Side-chain substitutions in a minibinder against a DUF2190 domain-containing protein

The target is a DUF2190 domain-containing protein, with the sequence: MSKPTKQVVLVTTVKTTGKIVANRFVSFAGKQATATDKVLGATPYDADINEILAVDTIGTVVVEAGGALAVGDEVSPDAQGCAVKTAGSAKAVGIARSTAAGAGDLIQVLMRG

The starting minibinder has the sequence: PGIDDLSPEILEKLMRRLKQMLENGGGSPEEFIYYQTLAFAEEFANFSEEEKEEVYFEVLRRVLAQ

Predicted structure:
Amino acid sequence: MSKPTKQVVLVTTVKTTGKIVANRFVSFAGKQATATDKVLGATPYDADINEILAVDTIGTVVVEAGGALAVGDEVSPDAQGCAVKTAGSAKAVGIARSTAAGAGDLIQVLMRG
Amino acid sequence: PGIDDLSPEILEKLMRRLKQMLENGGGSPEEFIYYQTLAFAEEFANFSEEEKEEVYFEVLRRVLAQ
Repeated sequence: MSKPTKQVVLVTTVKTTGKIVANRFVSFAGKQATATDKVLGATPYDADINEILAVDTIGTVVVEAGGALAVGDEVSPDAQGCAVKTAGSAKAVGIARSTAAGAGDLIQVLMRG
Repeated sequence: PGIDDLSPEILEKLMRRLKQMLENGGGSPEEFIYYQTLAFAEEFANFSEEEKEEVYFEVLRRVLAQ
């Protein structure tokens, strides 16, 4: 029911180079981010390729979880651009500010560039 | 300037994004207007804040009429 709140400091734009699913990480290239991508931020809107899209880049943003998360967990994108607990040598892109019981939950992520 | 000054392509994107916003229970009119005028900055360059709001309400009317 409830969508988490957000506190966005900076919204910027990107021209998409692939299909974007809302509330998932977006890469600097303008496609859905994966674990190896540098993350620009997350966006509240779906987008098709070659669209200009506003992206929440700095602040606490809303992201779909790819699995269970606890407050304080470092997070990174999974293969679908969802937030998962950073594992192994993966680079964290933010810190969870709310809990996820499992995949599909929307959570607050403090973006850390 | 008003909604008739926006291309059909821009209007279609505004309608799709507003419909998604309403379905997902997210955002406010102010957020939608801000995000879309950033995305389409050149197209909205000559619009006043009131004119942007009027575009929002007309797009909303059309989405709800679907």

All structures and binding effects described here are computed, and none has been tested by experiment.

The first variant carries Lys13→Asn, Gln20→Asn, Tyr34→Leu and Leu38→Trp, and computed binding goes down sharply. In the parent, here the starting design, Lys13 lies against target Glu51, Gln20 hydrogen-bonds to target Asp46, and Tyr34 and Leu38 cover target Val11. The variant cannot be placed reliably, so the cause is unclear.

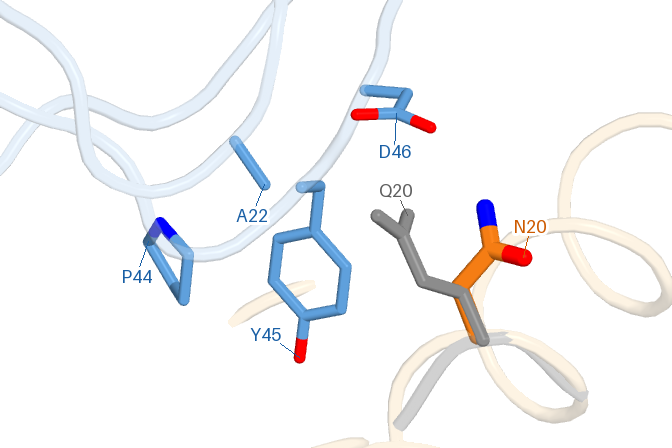
Gln20→Asn overlaid on the parent's pose near target Tyr45 and Asp46, with the old side chain gray, the new one orange and target residues blue. Only one of the repeated predictions is pictured each time, with dashes for its possible hydrogen bonds; the discussion ignores those that don't recur across predictions.

With Gln20→Asn, Leu38→Glu, Phe57→Arg and Glu58→Gln, predicted binding is greatly reduced. No dependable complex emerges, but a carboxylate probably suits target Val11 and Thr13 poorly compared with leucine. Binder positions 57 and 58 lie outside the parent's interface.

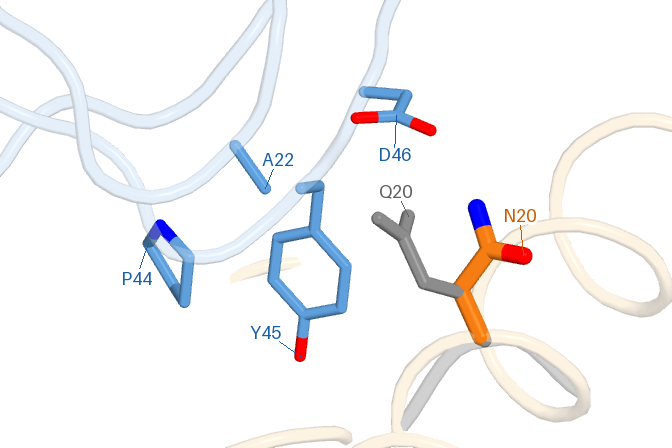
Gln20→Asn overlaid on the parent's pose beside target Ala22, Tyr45 and Asp46.

Pairing Gln20→Asn with Thr37→Ser leaves predicted binding essentially unchanged, and the parent is retained. The shorter amide preserves the packing against target Tyr45 and the hydrogen bonds to target Asp46, while position 37 makes no lasting contact. Asn20 alone is therefore unlikely to explain the earlier losses.

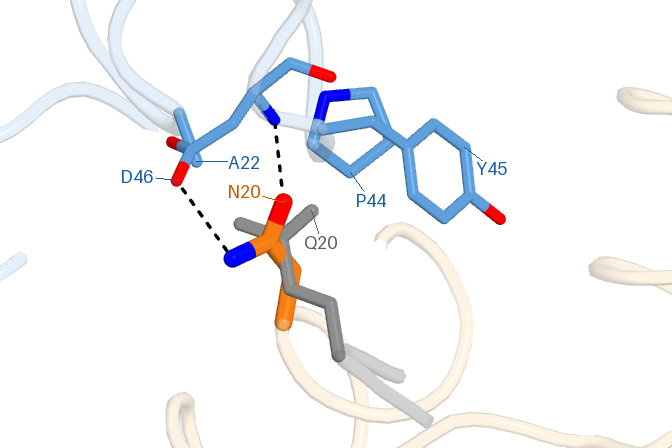
Gln20→Asn beside target Tyr45 and Asp46.

Gln20→Phe, Glu31→Tyr, Gln36→Met and Ala39→Gly together send computed binding far down. The pose is uncertain, but phenylalanine cannot reproduce the amide's hydrogen bonds to target Asp46, nor tyrosine the salt bridge to target Lys6. Glycine removes a methyl group from target Ile52's vicinity and may loosen the binder's second helix.

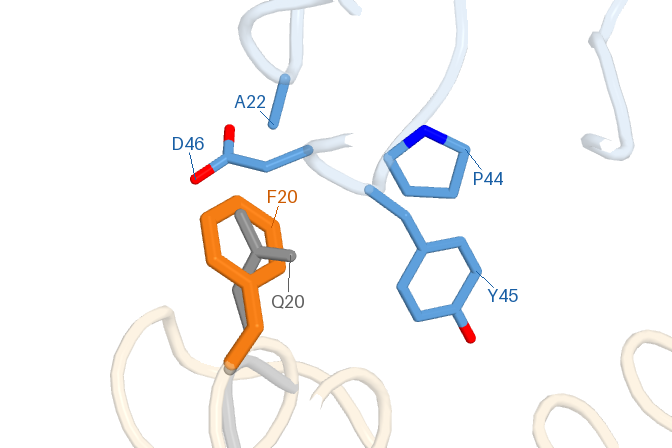
Gln20→Phe overlaid on the parent's pose near target Tyr45 and Asp46.

Predicted binding is also much reduced by Lys13→Leu, Arg17→Pro, Glu31→Leu and Leu38→Tyr. The parent's Arg17 rests on target Tyr45, pairs with target Glu51 and hydrogen-bonds to the backbone of target Ile52. Proline forfeits those polar bonds and may distort the first helix, although no trustworthy pose confirms this.

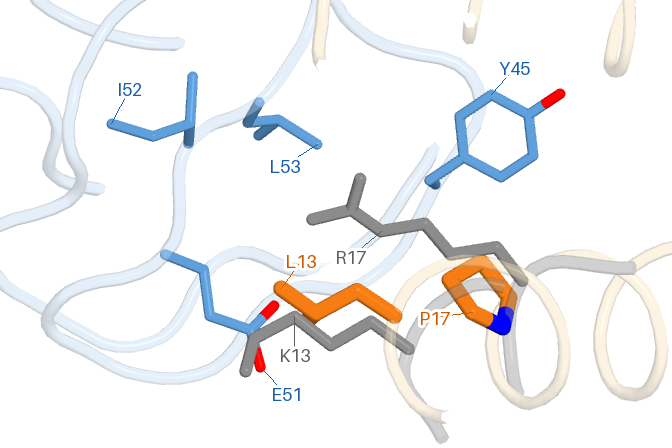
Arg17→Pro and Lys13→Leu overlaid on the parent's pose near target Tyr45, Glu51 and Ile52.

With Arg16→Asn and Met21→Lys, computed binding goes down. The first substitution removes a salt bridge to target Glu51, and the second adds charge where methionine grazes target Tyr45. Either could matter, as the variant's placement is unresolved.

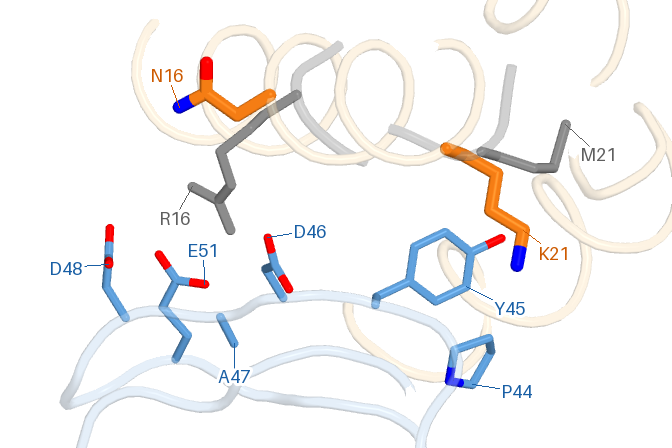
Arg16→Asn and Met21→Lys with target Tyr45, Asp48 and Glu51.

Pro29→Arg with Glu31→Arg leaves predicted binding about the same, and neither is kept. Position 29 stays off the target, while Arg31 trades the salt bridge with target Lys6 for packing against that lysine and target Val8. As the binder shifts, Lys13 replaces Arg16 in pairing with target Glu51 and Met21 reaches target Pro44, so gains may offset losses.

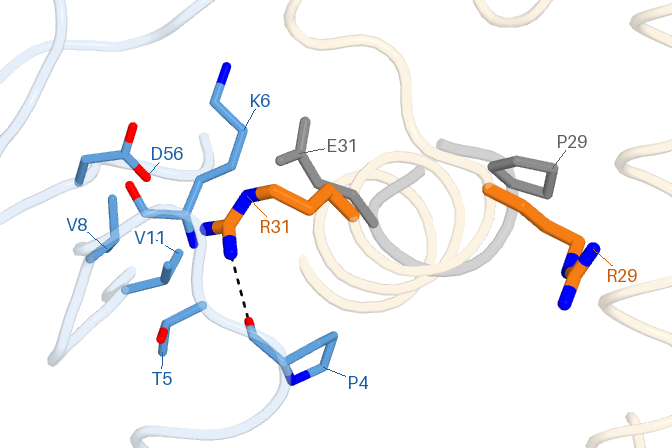
Glu31→Arg and Pro29→Arg with target Lys6 and Val8.

The combination of Arg17→Val, Gln20→Asp, Phe32→Tyr and Leu38→Glu greatly reduces predicted binding. No reliable pose is found, but charge offers a plausible reason: target Glu51 loses its partner at position 17, one new acid would face target Asp46, and another would meet the nonpolar target Val11.

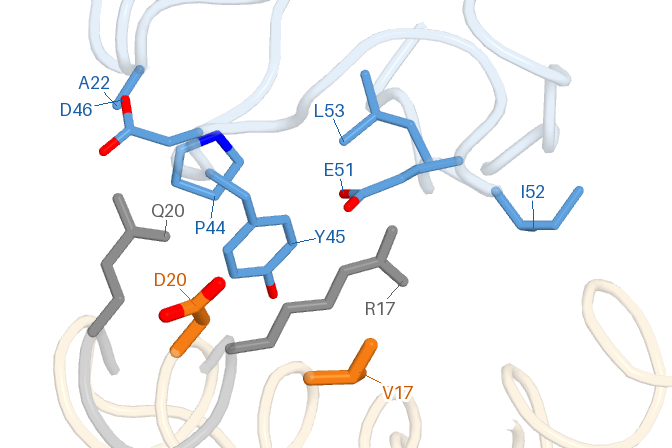
Gln20→Asp and Arg17→Val with target Tyr45, Asp46 and Glu51.

With Gln20→Asn, Gly26→Ser, Glu31→Arg and Ala41→Pro, computed binding goes up sharply, and this variant becomes the parent. In a shifted pose, Asn20 reaches target Ala22 and keeps the hydrogen bond to the backbone of target Asp46, though not to its side chain. Loop residue Ser26 hydrogen-bonds to target Lys6, whereas glycine only brushes target Lys3. Pro41, in the third helix, gains contact with target Ile52, and Met21 settles against target Pro44 and Tyr45. These gains apparently outweigh Arg31's like charge beside target Lys6 and the loss of Phe32's contact with target Tyr45, but no single substitution can be credited.

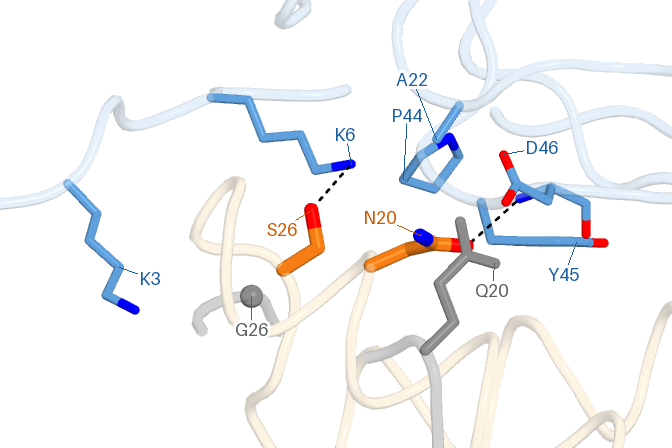
Gln20→Asn and Gly26→Ser with target Lys6, Ala22, Tyr45 and Asp46.

On this parent, Leu22→Lys, Glu23→Val, Arg31→Leu and Tyr35→Phe reduce predicted binding severely. Without its hydroxyl, residue 35 loses the hydrogen bond to target Asp56, and it also leaves target Pro44 as the binder shifts. The other three positions no longer touch the target consistently. The hydroxyl is a likely contributor, though its effect is not isolated.

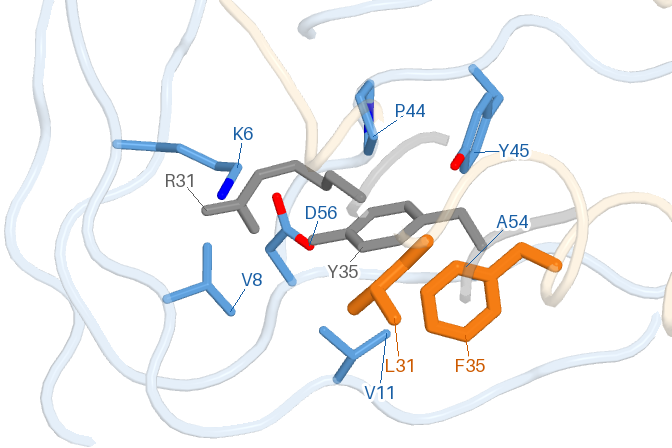
Tyr35→Phe and Arg31→Leu with target Lys6, Val11 and Asp56.

Computed binding goes down steeply with Lys13→Tyr and Asn20→Val. The bound arrangement is uncertain, but the new side chains can supply neither the salt bridge to target Glu51 nor the hydrogen bond to the backbone of target Asp46.

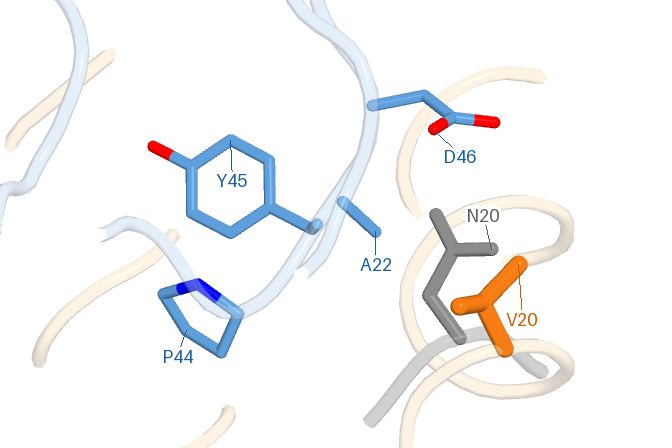
Asn20→Val overlaid on the parent's pose near target Ala22, Tyr45 and Asp46.

A variant bearing Leu14→Met, Arg31→Glu, Tyr34→Ala and Glu50→Lys has strongly reduced predicted binding. Glu31 restores the salt bridge to target Lys6, but Ala34 cannot cover target Val11 as tyrosine does, and binder Asn24 loses contacts with target Asn23 and Pro44. Positions 14 and 50 remain outside the interface. The recovered charge pair seems insufficient to offset the losses.

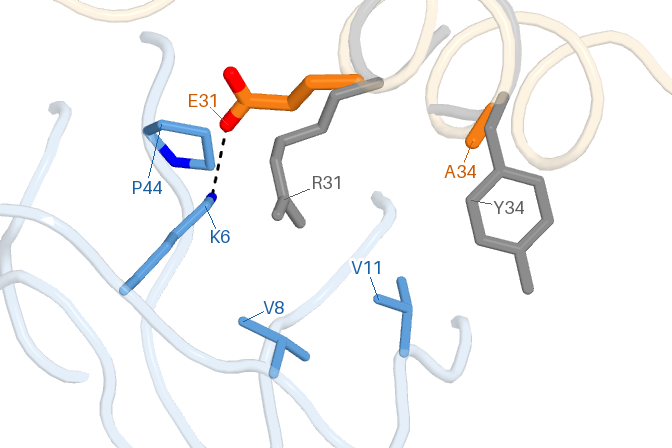
Arg31→Glu and Tyr34→Ala with target Lys6 and Val11.

Arg31→Leu with Tyr34→Arg improves predicted binding, and both pass into the new parent. Leucine lies against target Lys6 without arginine's like charge. Arg34 keeps the packing on target Val11 and adds a hydrogen bond to the backbone of target Val9, while Tyr35 gains one to target Lys6. Since Leu31 also occurs in the much poorer Phe35 variant, any benefit it brings probably depends on its neighbors.

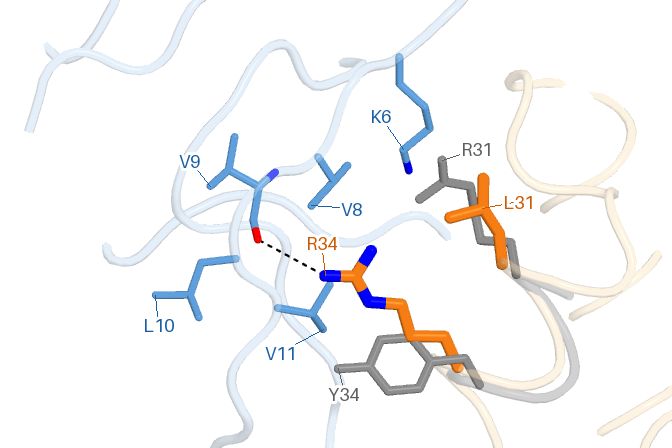
Tyr34→Arg and Arg31→Leu with target Lys6, Val9 and Val11.

After Met21→Phe and Glu23→Ile, computed binding goes far down. Phenylalanine loses methionine's contacts with target Pro44 and Tyr45, and adjacent Asn20 loses its packing and hydrogen bond. Position 23 is marginal before and after, suggesting that a rigid ring fits poorly at position 21.

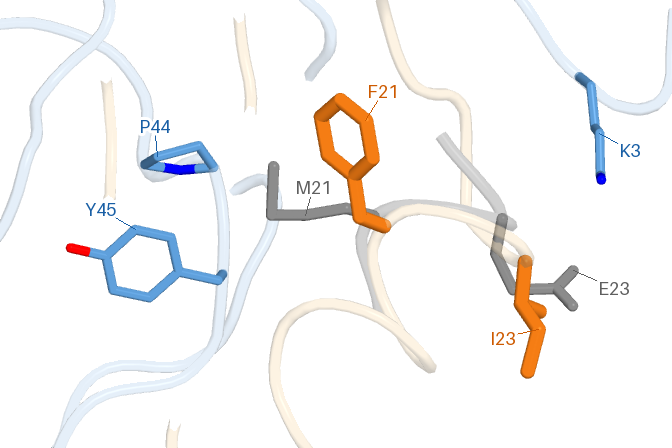
Met21→Phe and Glu23→Ile with target Lys3, Pro44 and Tyr45.

Leu22→Ile and Leu38→Val greatly reduce predicted binding. Valine still touches target Thr13 but falls short of target Val11, and position 22 loses a faint contact with target Lys3. Leu31 and Arg34 also lose their packing, so leucine's reach at position 38 may help seat the second helix.

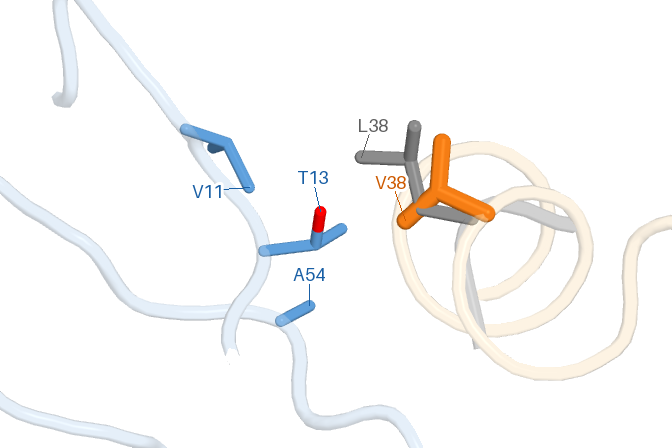
Leu38→Val with target Val11, Thr13 and Ala54.

With Ser7→Asp, Ser26→Asp, Arg34→Glu and Tyr35→Lys, computed binding goes down markedly. Position 7 is outside the interface, but in the parent the others hydrogen-bond to target Lys6, Val9 and Asp56, and Tyr35 nestles among target Val11, Pro44 and Ala54. Disrupting this network is a plausible cause, although the variant yields no credible pose.

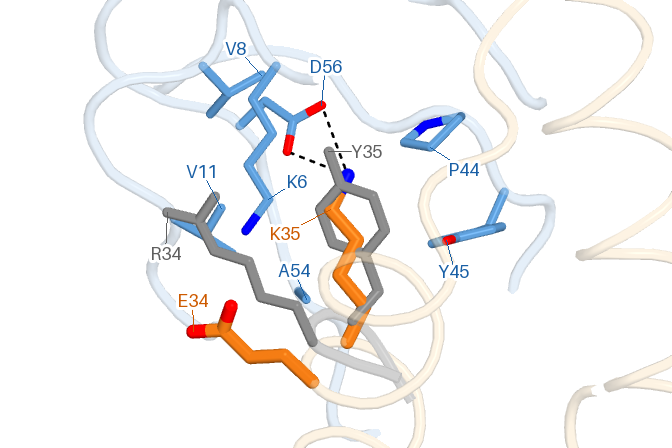
Tyr35→Lys and Arg34→Glu with target Lys6, Val11 and Asp56.

The best design carries Gln20→Asn, Gly26→Ser, Glu31→Leu, Tyr34→Arg and Ala41→Pro. Its interface is confidently modeled, and predicted binding is greatly improved over the start. Its sequence is: PGIDDLSPEILEKLMRRLKNMLENGSGSPELFIRYQTLAFPEEFANFSEEEKEEVYFEVLRRVLAQ

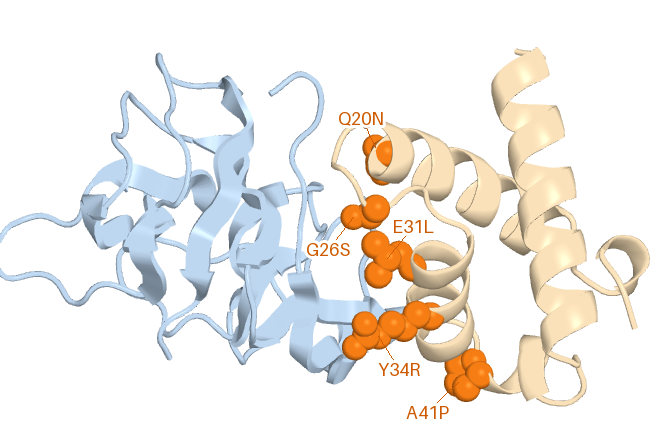
The whole final complex, with the target pale blue, the binder pale orange and side chains that differ from the start as orange spheres.

The predictions favor a binder whose first helix presents basic residues at positions 13, 16 and 17 to target Glu51 and Asp48, an amide at 20 to the backbone of target Asp46, and a flexible nonpolar chain at 21 to target Pro44 and Tyr45. Small polar residues at loop positions 24 and 26 add hydrogen bonds. On the second helix, the favored set is leucine at 31, arginine at 34, tyrosine at 35 and leucine at 38, which together cover target Val11 and bond to polar groups around it. Proline at 41 extends the packing to target Ile52.

Although the evidence comes from combined substitutions, the predictions disfavor removing the first helix's positive charges, placing nonpolar or acidic residues at 20, and putting a ring or charge at 21. They likewise weigh against truncating residue 34, replacing Tyr35, or making residue 38 shorter, aromatic or acidic.